User: The target is a DUF4309 domain-containing protein from Kroppenstedtia.

Target sequence: MRDFRFELNNANIEALKKGEISGFPVQLGDDENRVKKVLGKPDQRKDDGQGQITLSYPNYELSLVDYEGVGVEMKKLKVPVVKAVSFPVQMTKSDIEAVMGKPSDQRVLRPNYPELEYQLGRYDLLFLTTQERKVFEGPYDELYFVDSRT

Starting nanobody, numbered sequentially along the chain: QVQLVESGGGSVQAGGSLRLSCAASGNTSKLNSYGWFRQAPGKEREGVAALLKKLGGLYYADSVKGRFTVSLDNAKNTVYLQMNSLKPEDTALYYCAAGVSTVFDDWSDREEYQYWGQGTQVTVSA

Modelled complex:
Amino acid sequence: MRDFRFELNNANIEALKKGEISGFPVQLGDDENRVKKVLGKPDQRKDDGQGQITLSYPNYELSLVDYEGVGVEMKKLKVPVVKAVSFPVQMTKSDIEAVMGKPSDQRVLRPNYPELEYQLGRYDLLFLTTQERKVFEGPYDELYFVDSRT
Amino acid sequence: QVQLVESGGGSVQAGGSLRLSCAASGNTSKLNSYGWFRQAPGKEREGVAALLKKLGGLYYADSVKGRFTVSLDNAKNTVYLQMNSLKPEDTALYYCAAGVSTVFDDWSDREEYQYWGQGTQVTVSA
């Protein structure tokens, strides 16, 4: 649904481990034609001219690529495919750990931009901030679900 | 600790090609972002190309789009910059950069990268 909102709870996390976003009609790997068919026109489509496309909807963004892989034999795709989905959140590390347990890793992406990572097999769940934070407690305001296979 | 070692620089006539390599060694398991930068004499260092391993993002400066290709050999922890149709304005010292970023705010911002190589010279004669 165009106005879908993700909720972080145990059932939804178990689905993510299988690559599934409960109640969401789009999955990682879907092409842009399917996305438009099931979600309709995005509020914004940003094409960077380099094969990255961002589709913005009311409560989420889809990150699409028009190529497969980053290795020496990169393959161009005729239709971009969903590589990641991002959802807004407002959670501290303590809030996240109450649901997710201990992170698989935590790192600072740039000075004062902490990240919590949860490795869910083939997939990763990343908690990010769009604002400067000097401590890992956050709060975190973005959640990315990404196909980490290269 | 991560070390980056560039190779493949040199002199070439306009229209020629070069391939730069950057081998990462040390604690490379957390590396996800890779970038190429260049600095010509009297100019500021500028972003040339970048790559995100997990997301599969590829990024290029407008001045090199269509001519340069960045790629990663993940098994060797080596990033490449294939430079085709070289022009005299491509003459610069080229730097490899790497970091842990899983997404970019600005792929061409040096603060996105935690590790840097010493640079390799590329000279393109008319």

Reply: All structures and binding effects here are computed rather than measured, so they may be mistaken.

User: What does Tyr59Leu do, in the binder's CDR2?

Reply: Its predicted effect is negative. Tyr59 rests against the target's Gln52, whereas the leucine variant has no reliable modelled pose. A flat ring may suit the glutamine's amide better than a branched aliphatic chain. The starting design remains the parent, the design each trial is built on and compared with.

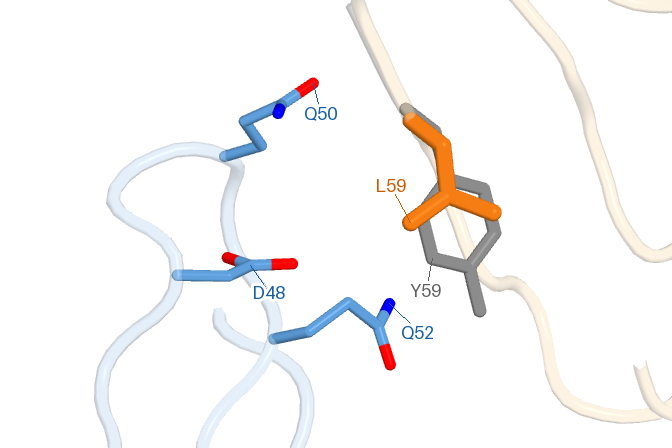
Tyr59Leu near target Gln50 and Gln52, with the old side chain gray, the new one orange and target residues blue. The close-ups each come from a single predicted structure, whose polar contacts are dashed; the description keeps to bonds found in a majority of the models.

User: And Gly56Phe, in the same loop?

Reply: The predicted effect is negative, so Gly56 stays. Its backbone hydrogen-bonds to the target's Tyr67. With phenylalanine the complex cannot be modelled confidently, perhaps because a large ring does not fit where the backbone comes so close.

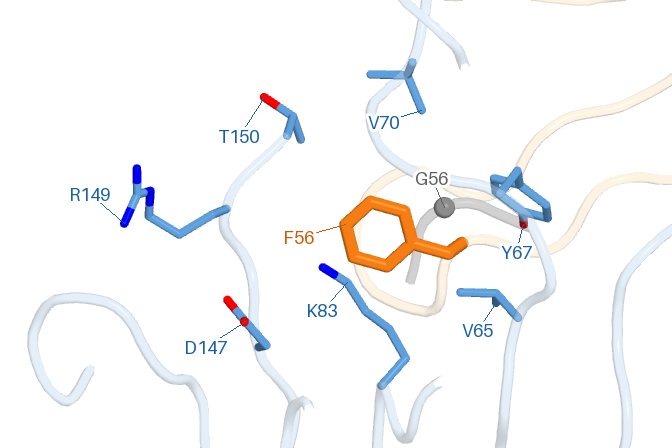
Gly56Phe with target Tyr67, Val70 and Lys83.

User: What about Leu51Thr/Leu58Asp, both in CDR2?

Reply: This pair has a strongly negative predicted effect and is dropped. Both leucines touch the target's Val70. Leu58 also lies against target Tyr67 and Met74, while its backbone hydrogen-bonds to Gln52 and Tyr67. No dependable pose remains. Polar replacements probably suit this greasy patch poorly, though neither swap is isolated.

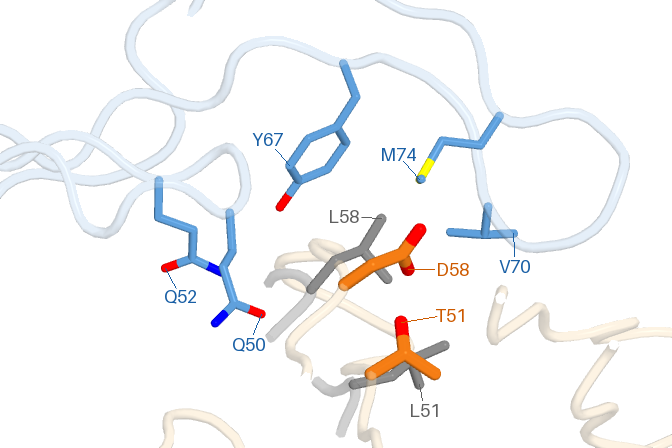
Leu51Thr/Leu58Asp with target Gln52, Tyr67, Val70 and Met74.

User: How does Leu51Ile/Thr102Tyr fare, spanning CDR2 and CDR3?

Reply: It comes out negative in the prediction, and the parent stands. Besides Leu51's contact with target Val70, the pair disturbs Thr102, which hydrogen-bonds to target Glu115 and touches Leu126. The variant's placement is uncertain. Tyrosine may be too bulky, or isoleucine's different branching may be responsible.

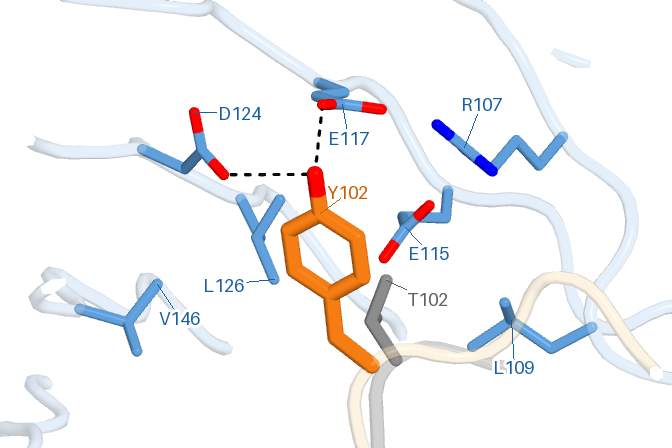
Thr102Tyr with target Arg107, Glu115 and Leu126.

User: And Thr102Arg by itself?

Reply: The predicted effect is strongly negative. Arginine could in principle pair with the target's Glu115, but no credible pose replaces the one holding threonine's hydrogen bond. The site probably needs a short side chain, and target Arg107 nearby could repel another positive charge. Thr102 stays.

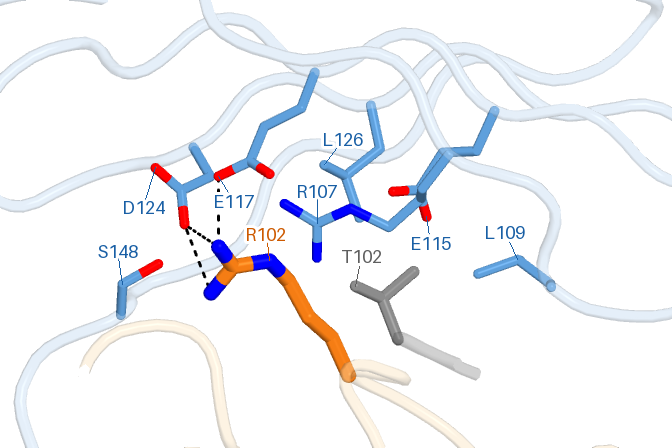
Thr102Arg with target Arg107, Glu115 and Glu117.

User: What happens with Gly56Ser?

Reply: Here the predicted effect is strongly positive, making this the new parent. Serine keeps the backbone hydrogen bond to target Tyr67, adds a hydrogen bond to Lys83, and fits against both Lys83 and Gly69. Elsewhere, the backbone of binder Lys54 gives up its bond to Lys83, and that of binder Val100 gains one to target Arg107. A small hydroxyl side chain seems to use space that cannot hold a ring.

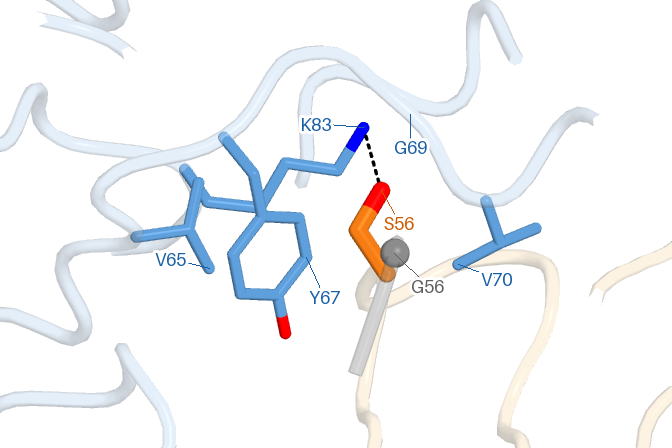
Gly56Ser with target Tyr67, Gly69 and Lys83.

User: What about Thr102Ser/Asp105Arg, both in CDR3?

Reply: The pair's predicted effect is positive, and both swaps carry forward. Ser102 keeps the hydrogen bond to target Glu115, adds another to it through the backbone, and also bonds to Arg107. Binder residue 105 shifts its contact from target Arg110 to Tyr113, while binder Asp109 gains a salt bridge with Arg110. Binder Lys30 loses its salt bridge to the target's own Asp105, and binder Ser56 leaves Gly69. The richer network around Glu115 may help, but the credit cannot be divided.

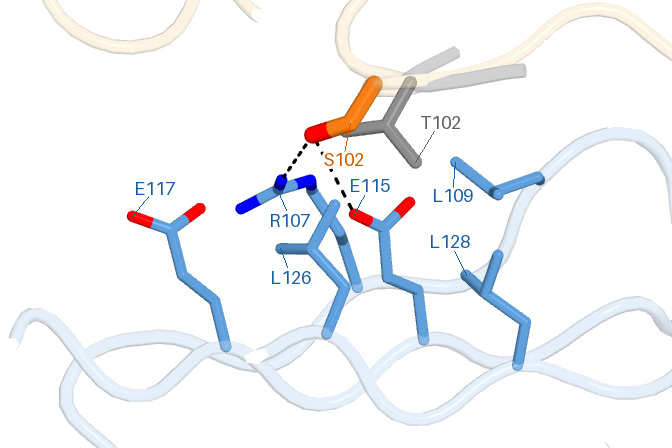
Thr102Ser with target Arg107, Glu115 and Leu126.

User: How about Leu51Tyr/Glu111Phe, in CDR2 and CDR3?

Reply: The effect is predicted to be negative, so neither is kept. Tyr51 still touches target Val70, but binder Leu58 loses its contact there, and the backbone hydrogen bond between binder framework Leu72 and Val70 disappears. Phe111 only grazes target Arg110, which Glu111 lies against. The larger ring at 51 may displace the Val70 loop, or removing an acid beside arginine may be costly.

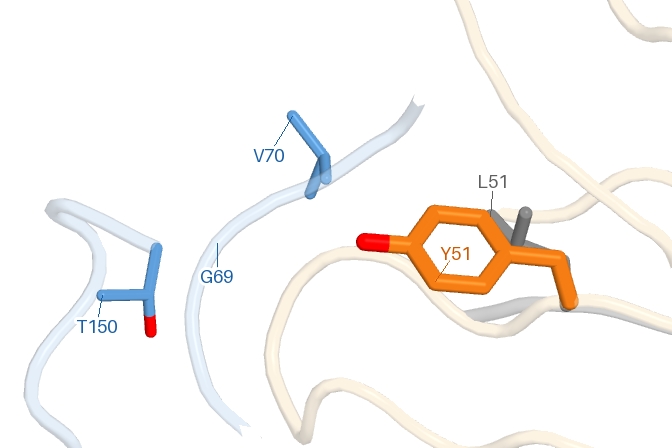
Leu51Tyr with target Gly69, Val70 and Thr150.

User: And Leu58Met?

Reply: Its predicted effect is negative, and leucine stays. Methionine still touches target Tyr67, Val70 and Met74 and keeps the backbone hydrogen bond to Gln52, but loses the one to Tyr67. In CDR3, a bond to target Glu115 passes from binder Ser102 to Ser101. Hydrophobicity alone seems insufficient at 58, where leucine's shape may help position the backbone.

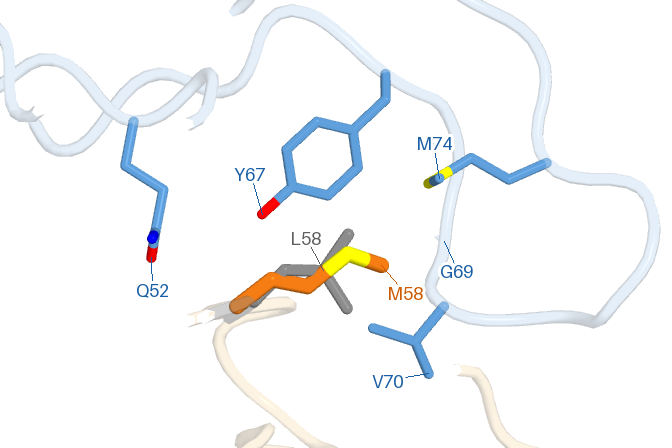
Leu58Met with target Gln52, Tyr67, Val70 and Met74.

User: What does Lys54Ser do, in CDR2?

Reply: It has a large negative effect in the prediction and is discarded. Lys54 forms salt bridges with the target's Glu117 and Asp124. Serine has neither the reach nor the charge for these, and the variant finds no trustworthy pose. This suggests that the lysine anchors the loop.

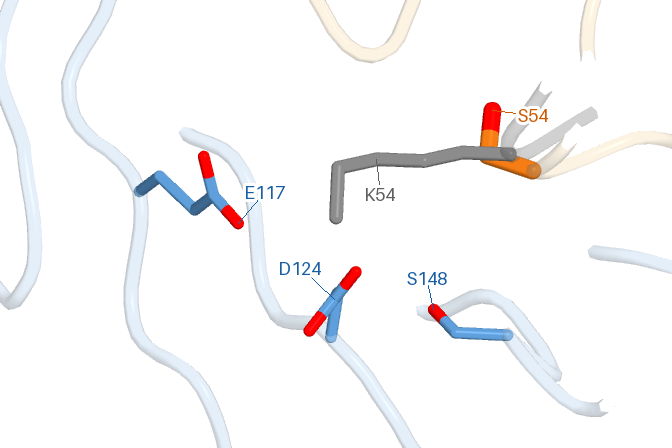
Lys54Ser with target Glu117, Asp124 and Ser148.

User: And Lys54Trp/Glu112Tyr?

Reply: Strongly negative is the predicted effect, leaving the parent unchanged. The pair removes Lys54's salt bridges and the one between Glu112, in CDR3, and target Arg110. No reliable complex emerges. Aromatic rings cannot supply these charges, and given Lys54Ser, losing the lysine could be explanation enough.

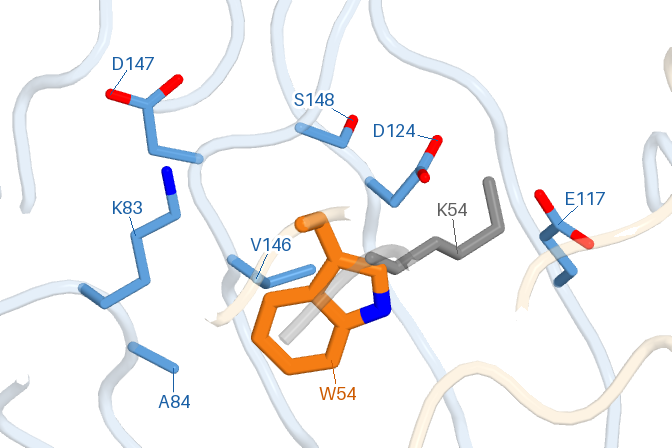
Lys54Trp with target Glu117, Asp124 and Val146.

User: What about Ser56Ile/Leu58Ile?

Reply: Together they give a strongly negative predicted effect, and both are set aside. Ile56 touches target Lys83 but hydrogen-bonds to neither it nor Tyr67. Ile58 keeps contact with Tyr67 and Met74, yet loses Val70 and both backbone hydrogen bonds. Binder Leu51 and Leu72 also let go of Val70. Isoleucine branches close to the backbone, so either swap could distort this closely fitted stretch.

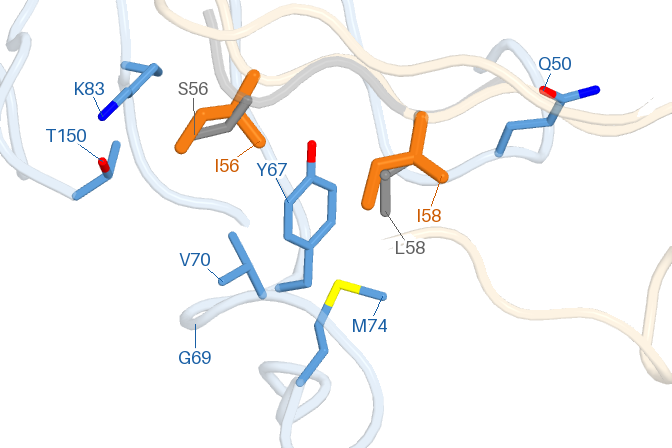
Ser56Ile/Leu58Ile with target Tyr67, Val70, Met74 and Lys83.

User: How does Leu55Phe/Glu112Asp do, in CDR2 and CDR3?

Reply: The prediction shows a positive effect, and this becomes the parent. Leu55 touches only target Val146, whereas Phe55 also reaches Ala84, Leu126 and Tyr144. Asp112 preserves the salt bridge to target Arg110 and lies against Leu109. Binder Ser101 gains a hydrogen bond to Glu115 and Ser56 regains Gly69, although Lys54 sits near the like-charged target Arg107. Fuller coverage of a hydrophobic patch is a plausible reason, but the swaps are not separated.

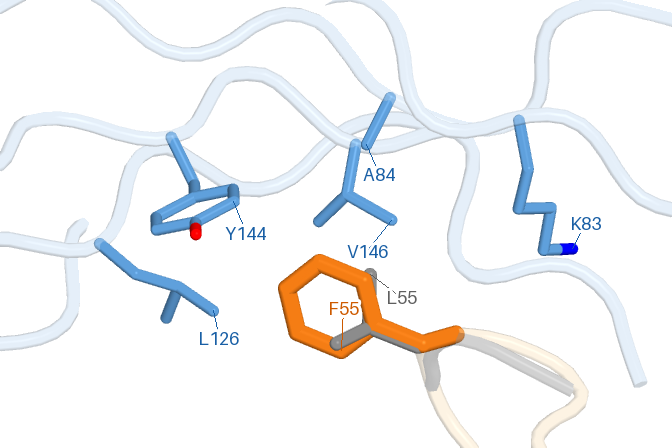
Leu55Phe with target Ala84, Leu126, Tyr144 and Val146.

User: What about Asn32Asp/Phe55Leu, in CDR1 and CDR2?

Reply: The predicted effect is negative, so the parent holds. Asp32 forms a salt bridge with target Arg107, which Asn32 hardly reaches. Leu55, however, falls back to Val146 alone, and binder Leu58 loses its backbone bond to target Tyr67. A few backbone hydrogen bonds appear elsewhere. The result fits a benefit from phenylalanine, though Asp32 could carry a cost of its own.

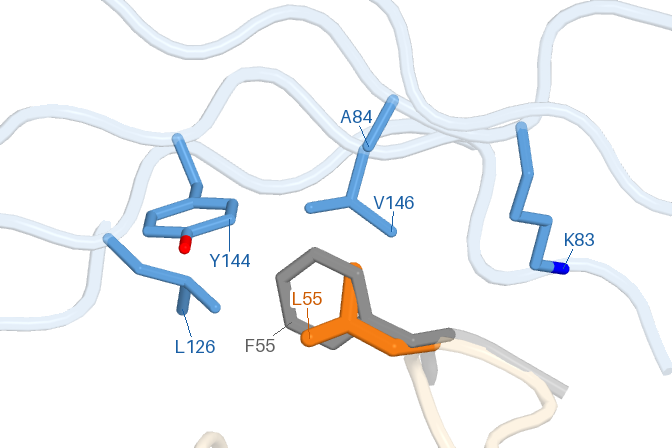
Phe55Leu with target Ala84, Leu126, Tyr144 and Val146.

User: And Asn32Tyr alone?

Reply: For this swap the predicted effect is strongly negative, and Asn32 remains. Tyrosine makes no lasting target contact, while asparagine merely brushes Arg107, so direct contacts do not explain the drop. Binder Ser56 loses its hydrogen bond to target Lys83 and its contact with Gly69, hinting that the ring disturbs the neighbouring loop.

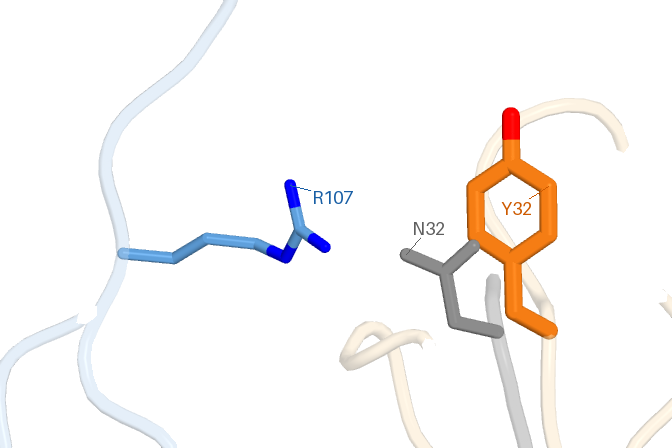
Asn32Tyr with target Arg107.

User: What does Ser101Val/Arg105Thr do, in CDR3?

Reply: The pair is predicted to have a strongly negative effect and is not kept. Val101 still touches target Leu109 but lacks serine's hydroxyl for bonding to Glu115. In the parent, Arg105 lies along target Leu109, Arg110 and Tyr113, while the shorter threonine reaches only Arg110. Binder Glu111 and Asp112 also lose packing contacts. Either swap may loosen the loop's hold.

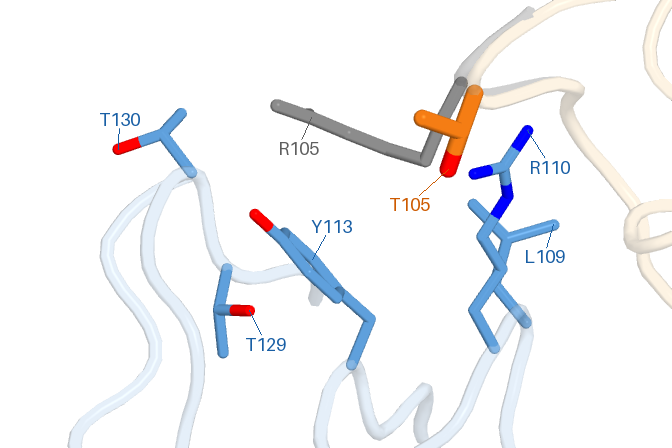
Arg105Thr with target Leu109, Arg110 and Tyr113.

User: Which design is best overall?

Reply: It is the one carrying Leu55Phe/Gly56Ser/Thr102Ser/Asp105Arg/Glu112Asp. Its predicted effect relative to the start is strongly positive, and its interface is modelled with confidence.

Final sequence: QVQLVESGGGSVQAGGSLRLSCAASGNTSKLNSYGWFRQAPGKEREGVAALLKKFSGLYYADSVKGRFTVSLDNAKNTVYLQMNSLKPEDTALYYCAAGVSSVFRDWSDREDYQYWGQGTQVTVSA

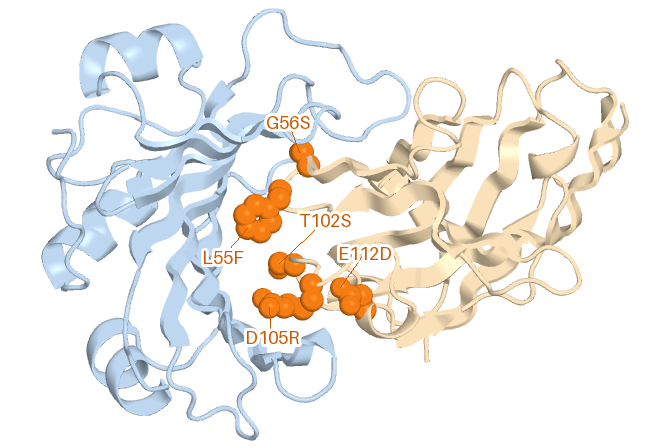
The whole final complex, with the target pale blue, the binder pale orange and side chains that differ from the start as orange spheres.

User: So what does this target want from a binder?

Reply: The predictions favor an interface carried by CDR2 and CDR3. In CDR2, single swaps support lysine at 54 for the target's Glu117 and Asp124, a small serine at 56 for Lys83, leucine at 58 for Tyr67, Val70 and Met74, and tyrosine at 59 for Gln52. Paired swaps point, less firmly, to phenylalanine at 55 over the hydrophobic patch around target Val146, and to leucine at 51 beside Val70, which binder framework Leu72 also holds through its backbone.

In CDR3, they favor small hydroxyl side chains at 101 and 102 for target Glu115, a long arginine at 105 reaching Tyr113, and acidic residues at binder 109, 111 and 112 around target Arg110. These preferences rest mostly on paired swaps and modelled contacts.

They disfavor removing the charge at 54, placing large side chains at 32, 56 or 102, and replacing Leu58, even with another hydrophobic residue. Swaps that cost CDR2 its backbone hydrogen bonds to target Tyr67 also fare poorly in the predictions, even when most of the hydrophobic contact survives.